The target was the bacterial CRISPR system Cms protein Csm2.

Target sequence: MNNDLKNAIEIIIANADKADLLVQQADKIGKQLVSYPKREDRLSTSQIRALFGEVRQIEAQWNMGGQNAQQAFRRLVLLKPKLAYRARKERKPGVETLAEILIYAVDQVILEPDAVQRHSRFRHFVDFFEAILAYHKAHGGN

Starting minibinder: MSPEQRRLDAEFLRLEDLMLRLNEELREALEAGAPPAEVDRIFNLVNGAYQEYQTVNAKLIALDQ

A model of the two together, with the target as the first chain:
């Protein structure tokens, strides 16, 4: 993953007011995920999309606050090995690319020590993940 | 795409949208100081929608084989 994309992800996750950058990058990523010459190298979303459902449930848990929010944060951290496992299992450029992007995005949430700011970063992560999946489908992805 | 796959895809998207709306409702209830029982009710609706979501996903994976 190149440094321009890493920098964009850092800005997207850290800032509420960068929705234009979020959408631009999600569109670009969604297009990339369907653009591999071999069909088998392209992202098939079924296995990754299950993790997005988990993210929605984590979101609800985080909103409950207190111990629920602490458990939600732990579950978010544990998405990293789940994403890495999916990439390793599939061994496809599309799956590997998306997993790498999402792991880096999760890292930007984890890096924030303030609980209020960290929750805001998590919401930006959810928006980014959702936008990537939406654009992937819009560009003809399965 | 088969009619069954198309139906399951539509259900998958519906459940994603439902979880989004329920998360919004949960946040609004918490901000309004809603009673704990009402907050718990909405949270349990998210959990139910997630369980249905997992079921639909399993069916889609099975059809892809």
């Amino acid at each position: 993953m190149n440094n321009d994309l890493k920098n964009a992800i850092e800005i997207i996750i850290a800032n509420a007011d960068k929705a234009d950058l979020l959408v631009q990058q999600a569109d670009k990523i969604g297009k990339q995920l369907v653009s591999y010459p071999k069909r088998e190298d392209r992202l098939s979303t079924s296995q990754i999309r299950a993790l997005f459902g988990e993210v929605r449930q984590i979101e609800a848990q985080w909103n409950m606050g207190g111990q629920n929010a602490q458990q939600a944060f732990r579950r978010l951290v544990l998405l990293k090995p789940k994403l890495a496992y999916r990439a390793r299992k599939e061994r496809k450029p599309g799956v590997e690319t998306l997993a790498e992007i999402l792991i880096y995005a999760v890292d930007q949430v984890i890096l924030e020590p303030d609980a209020v700011q960290r929750h805001s970063r998590f919401r930006h992560f959810v928006d980014f993940f959702e936008a990537i999946l939406a654009y992937h489908k819009a560009h003809g992805g399965n | 795409m088969s009619p069954e796959q198309r139906r399951l895809d539509a259900e998958f998207l519906r459940l994603e949208d439902l979880m989004l709306r329920l998360n919004e409702e949960l946040r609004e209830a918490l901000e309004a100081g809603a009673p704990p029982a009402e907050v718990d009710r909405i949270f349990n609706l998210v959990n139910g929608a997630y369980q249905e979501y997992q079921t639909v996903n399993a069916k889609l994976i099975a059809l892809d084989q």

All structures and binding changes described here were computed predictions, not measurements.

## Mutant 1: p.Phe43Thr

In the starting design, Phe43 on the binder's second helix rested against the target's Ala60, Gln61 and Met64. The predicted call for p.Phe43Thr was greatly reduced binding. The binder could no longer be placed reliably, probably because threonine was too small and polar to cover that surface.

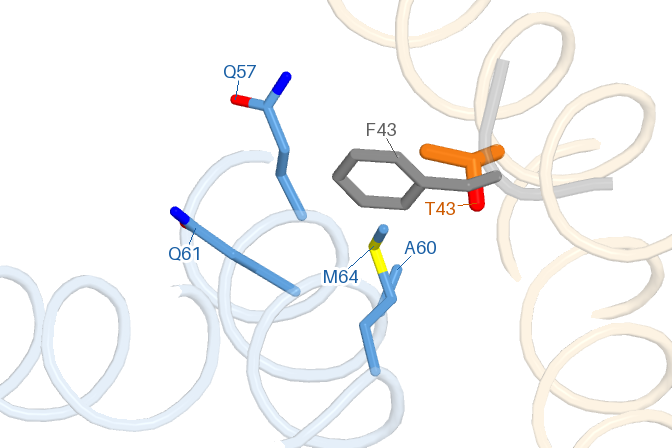
Close-up of p.Phe43Thr, with the old side chain gray, the new one orange, and target Gln57, Ala60, Gln61 and Met64 blue. Throughout, dashed lines are the polar contacts of just the one model drawn; the description keeps to bonds found in a majority of the models.

## Mutant 2: p.Glu16Asp/p.Leu26Lys

On the binder's first helix, Glu16 formed a salt bridge with target Arg49, and Leu26 lay against target Ala60, Asn63 and Met64. The pair p.Glu16Asp/p.Leu26Lys rendered predicted binding far weaker. No dependable complex emerged. Shortening the acid or putting charge into a packed site could each have been responsible.

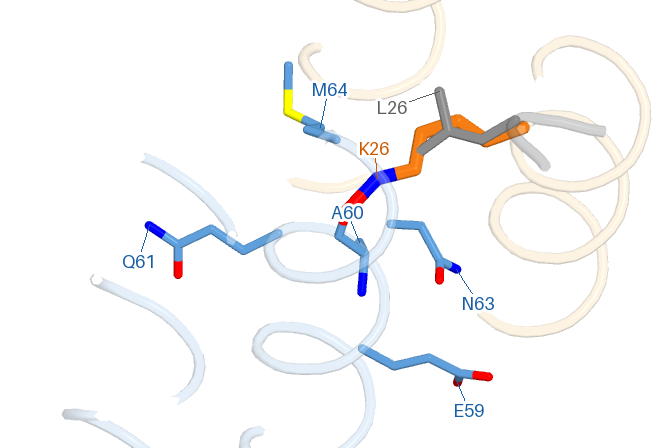
The p.Leu26Lys mutation beside target Ala60, Asn63 and Met64.

## Mutant 3: p.Phe12Glu/p.Met19Asp

Binder Phe12 and Met19, both on the first helix, leaned on target Arg49 and Arg56, respectively. Basically, p.Phe12Glu/p.Met19Asp pushed predicted binding sharply downward, leaving the starting design as the current lead. The binding mode became uncertain. Acids can pair with arginines, but here they may have been poor substitutes for nonpolar packing.

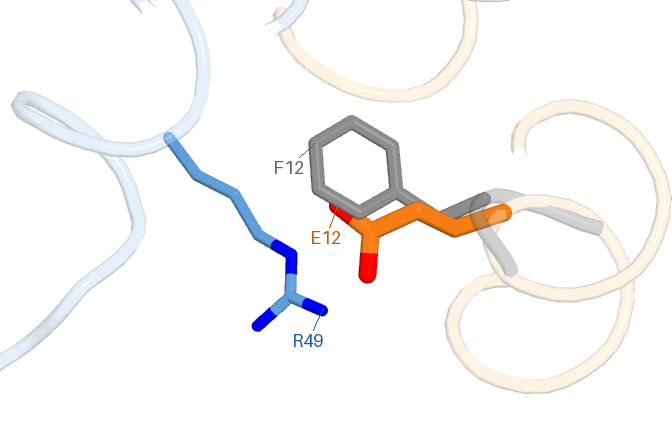
The p.Phe12Glu mutation near target Arg49, overlaid on the earlier pose.

## Mutant 4: p.Leu13Asp

Leu13, on the binder's first helix, only grazed target Arg49. For p.Leu13Asp, the prediction was greatly enhanced binding, and this mutant became the current lead. Asp13 formed salt bridges with target Arg49 and Lys137, while binder Met19 gained contact with target Gln57. The likely benefit was replacing an underused hydrophobic group with a negative charge beside positive ones.

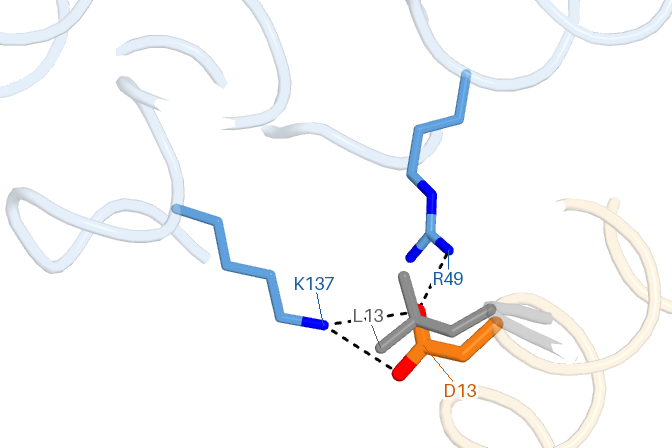
The p.Leu13Asp mutation with target Arg49 and Lys137.

## Mutant 5: p.Asp13Glu

Binder Asp13, which bridged target Arg49 and Lys137, was lengthened by one methylene group. In the prediction, p.Asp13Glu rendered the binder less potent at binding, so aspartate stayed. Glu13 paired with target Lys137 but not Arg49, and binder Met19 lost target Gln57. With the charge unchanged, the shorter acid apparently fitted this site better.

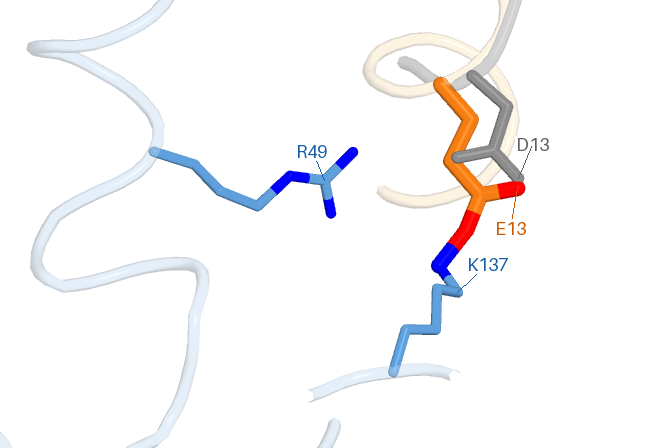
The p.Asp13Glu mutation with target Arg49 and Lys137.

## Mutant 6: p.Asn23Ala

Asn23, on the binder's first helix, hydrogen-bonded to the target backbone at Arg56 and Ala60 and sat against target Glu59 and Ala60. The mutation p.Asn23Ala drove computed binding steeply downward and was not kept. No trustworthy arrangement was found. Alanine's methyl group cannot form hydrogen bonds, so the amide had probably helped hold the helix in register.

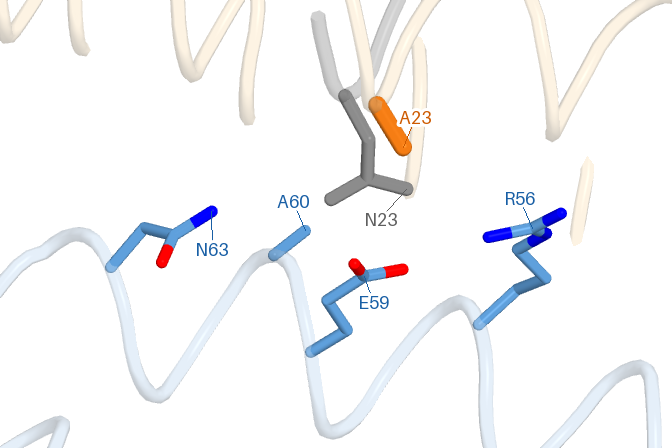
The p.Asn23Ala mutation among target Arg56, Glu59, Ala60 and Asn63.

## Mutant 7: p.Tyr53Gln

Tyr53, on the binder's second helix, touched target Arg49, Ala50 and Gly53 and hydrogen-bonded to the Arg49 backbone. The predicted call for p.Tyr53Gln was essentially unchanged binding, and the current lead kept tyrosine. Gln53 merely brushed target Gly53, while binder Glu16 switched its salt bridge from target Arg49 to Arg56 and met target Phe52. Either the ring contributed little or this rearrangement compensated.

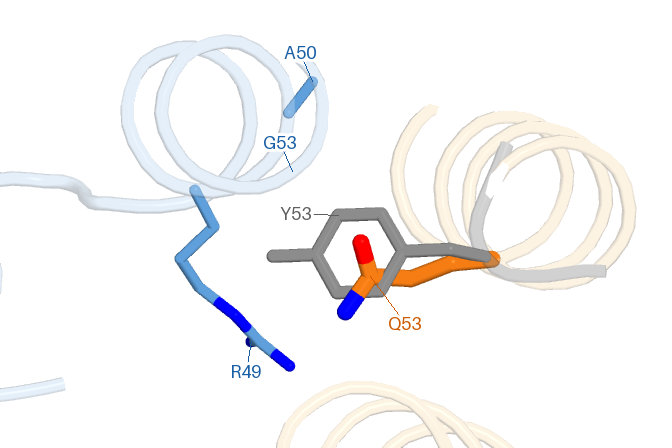
The p.Tyr53Gln mutation beside target Arg49, Ala50 and Gly53.

## Mutant 8: p.Arg27Pro/p.Leu30Ile

Late in the binder's first helix, Arg27 lay against the like-charged target Arg123, and Leu30 touched target Asn63. Together, p.Arg27Pro/p.Leu30Ile left predicted binding about as strong as before and were not carried forward. Both new residues only skimmed target Asn63, and binder Met19 lost target Gln57. Relief of repulsion may have offset the lost packing and proline's tendency to disturb helices.

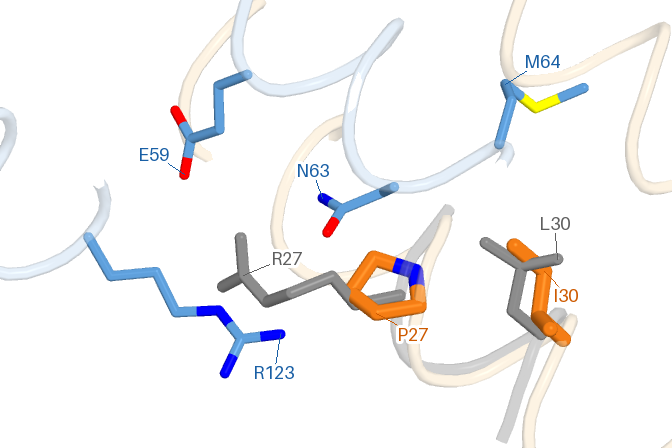
The p.Arg27Pro/p.Leu30Ile pair with target Glu59, Asn63, Met64 and Arg123.

## Mutant 9: p.Met19Asp/p.Leu26Ile

In the current lead, Met19 contacted target Arg56 and Gln57, and Leu26 contacted target Ala60 and Met64. Basically, p.Met19Asp/p.Leu26Ile sent modelled binding far downward, and neither mutation was kept. The complex was too uncertain to interpret. Both mutants carrying Asp19 had fared badly, suggesting a need for nonpolar packing there, but isoleucine's different branching could also have hurt.

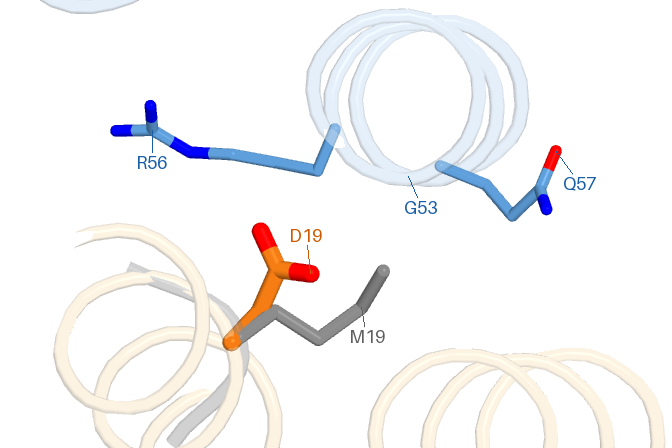
The p.Met19Asp mutation near target Gly53, Arg56 and Gln57, overlaid on the earlier pose.

## Mutant 10: p.Leu26Phe

Binder Leu26, seated against target Ala60 and Met64, was next changed alone. The prediction for p.Leu26Phe was much weaker binding, so leucine remained. The binder found no convincing placement. Because phenylalanine is also hydrophobic, the site appeared to select for size and shape as well.

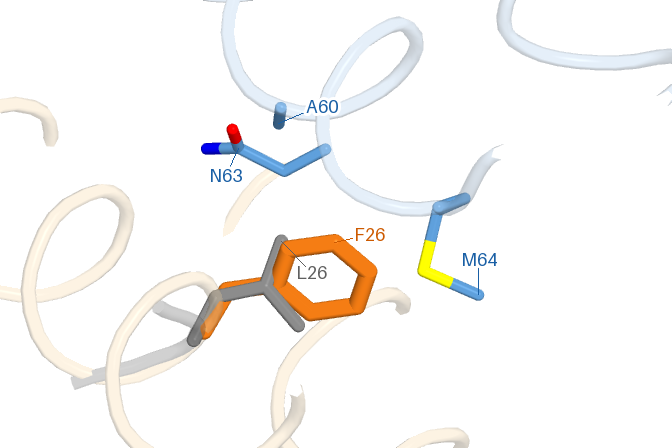
The p.Leu26Phe mutation near target Ala60, Asn63 and Met64, overlaid on the earlier pose.

## Mutant 11: p.Tyr50Arg

Tyr50, on the binder's second helix, covered target Gly53, Glu54 and Gln57. The mutation p.Tyr50Arg rendered the binder far less potent in predicted binding and was dropped. No reliable contacts could be read. Glycine leaves room on a helix for a flat ring, and flexible arginine probably filled that space poorly, despite the opposite charge of target Glu54.

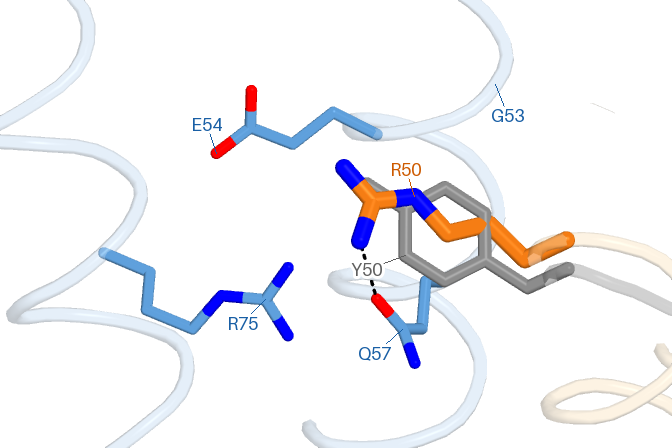
The p.Tyr50Arg mutation with target Gly53, Glu54, Gln57 and Arg75.

## Mutant 12: p.Leu30Lys

Binder Leu30 rested on target Asn63. The mutation p.Leu30Lys pushed predicted binding upward and joined Asp13 in the current lead. Lys30 lay against target Met64 and hydrogen-bonded to its backbone. Elsewhere, binder Leu26 regained target Asn63 and binder Arg27 no longer crowded target Arg123, although binder Met19 and Tyr53 lost some packing. Reaching Met64 may have helped, though the hydrogen bond itself need not have been the cause.

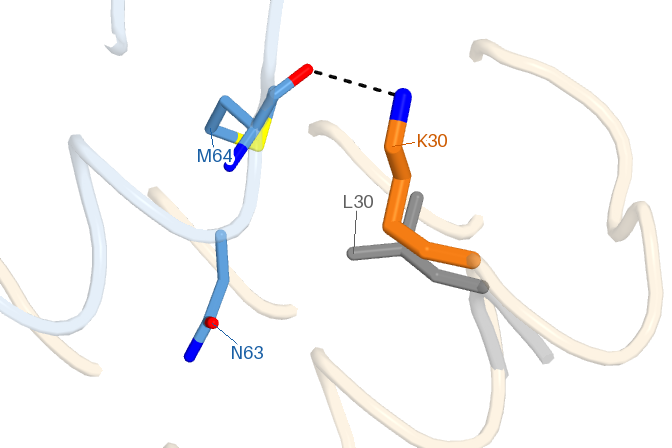
The p.Leu30Lys mutation beside target Asn63 and Met64.

## Mutant 13: p.Asn23Ala with Lys30

In the new current lead, Asn23 still bonded to the target backbone at Arg56 and Ala60. The predicted call for p.Asn23Ala was again greatly reduced binding, and asparagine stayed. This time the contacts were readable: Ala23 scarcely reached target Glu59 and Asn63, binder Asp9 lost its salt bridge to target Lys137, and binder Leu26 lost target Asn63. These wider losses supported the idea that Asn23 positioned the helix.

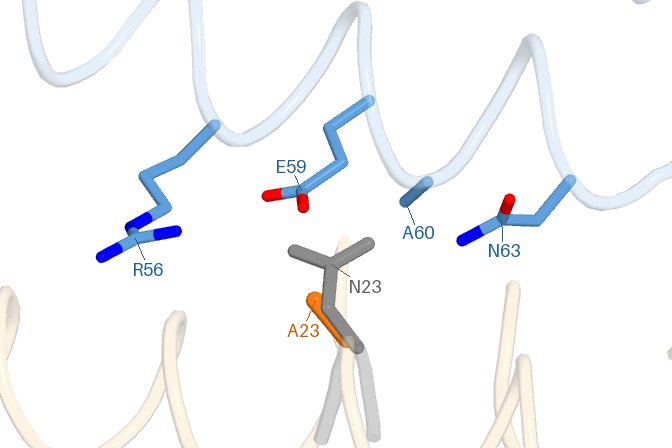
The p.Asn23Ala mutation with target Arg56, Glu59, Ala60 and Asn63.

## Mutant 14: p.Leu26Glu

Binder Leu26 nestled among target Ala60, Asn63 and Met64. The mutation p.Leu26Glu made expected binding far weaker and was not retained. No credible bound structure resulted. Burying a charge was probably costly, and the position's other substitutions were also consistent with a snug, nonpolar site shaped for leucine.

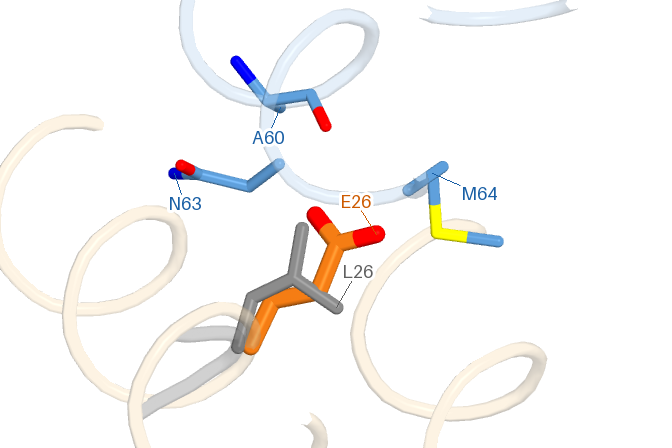
The p.Leu26Glu mutation near target Ala60, Asn63 and Met64, overlaid on the earlier pose.

## Mutant 15: p.Phe12Leu/p.Leu20Arg

On the binder's first helix, Phe12 touched target Arg49 and Leu20 touched target Arg56. Basically, p.Phe12Leu/p.Leu20Arg moved predicted binding upward, and both mutations entered the current lead. Leu12 preserved the Arg49 contact. Arg20 stayed against Arg56 despite their like charges and formed a salt bridge with target Glu130.

Binder Glu16 also met target Phe52, while binder Asn23 and Gln54 gained hydrogen bonds to target Glu59 and the target Ala50 backbone, respectively. The new salt bridge was a plausible contributor, but neither mutation was tested alone.

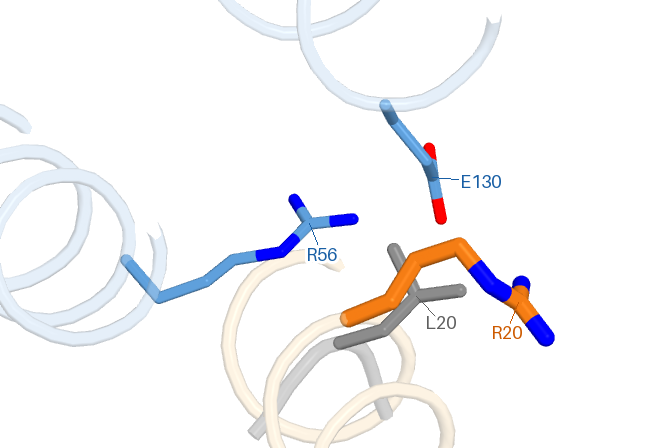
The p.Leu20Arg mutation with target Arg56 and Glu130.

## Mutant 16: p.Lys30Ile

Binder Lys30 held target Met64 through packing and a backbone hydrogen bond. For p.Lys30Ile, the prediction was about the same binding, so lysine stayed. Ile30 contacted target Asn63 and Met64, and binder Asp64 gained a hydrogen bond to target Ser46. Contact with Met64 perhaps mattered more than lysine's particular chemistry.

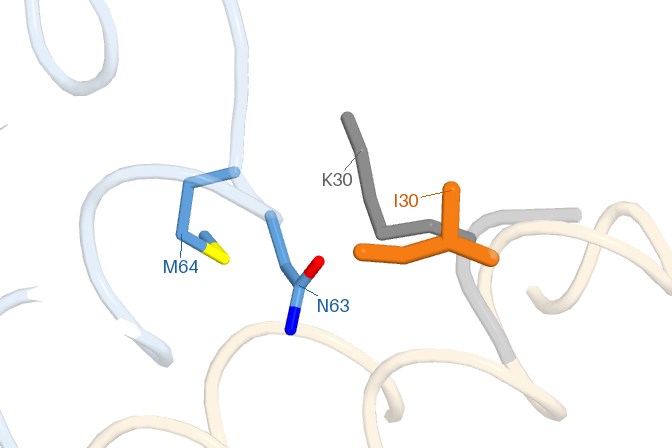
The p.Lys30Ile mutation beside target Asn63 and Met64.

## What the predictions favored

The best design carried p.Phe12Leu/p.Leu13Asp/p.Leu20Arg/p.Leu30Lys. Its interface was confidently modelled, and its predicted binding was far better than the starting design's.

Final sequence: MSPEQRRLDAELDRLEDLMRRLNEELREAKEAGAPPAEVDRIFNLVNGAYQEYQTVNAKLIALDQ

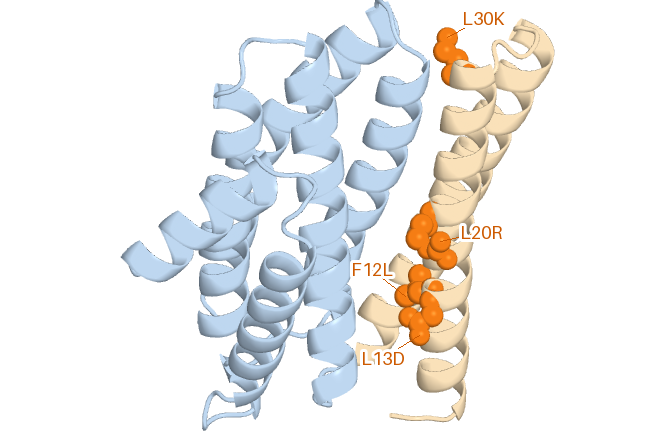
The final complex, with the target pale blue, the binder pale orange and the mutated side chains as orange spheres.

The predictions favored a binder that kept Asn23 for hydrogen bonds to the target backbone, Leu26 and Phe43 for packing around target Ala60 and Met64, and Tyr50 for covering target Gly53. Around this core, acids at binder positions 9, 13 and 16 faced the basic patch of target Arg49 and Lys137, with aspartate preferred at 13. Binder Leu12 and Arg20 were favored as a pair, the arginine reaching target Glu130. Binder position 30 accepted lysine or isoleucine against target Met64, and position 53 tolerated glutamine.

The predictions disfavored alanine at binder position 23, threonine at 43, arginine at 50, and a ring or charge at 26. Acids at 12 and 19 and a shorter acid at 16 also looked risky, although they appeared only in double mutants.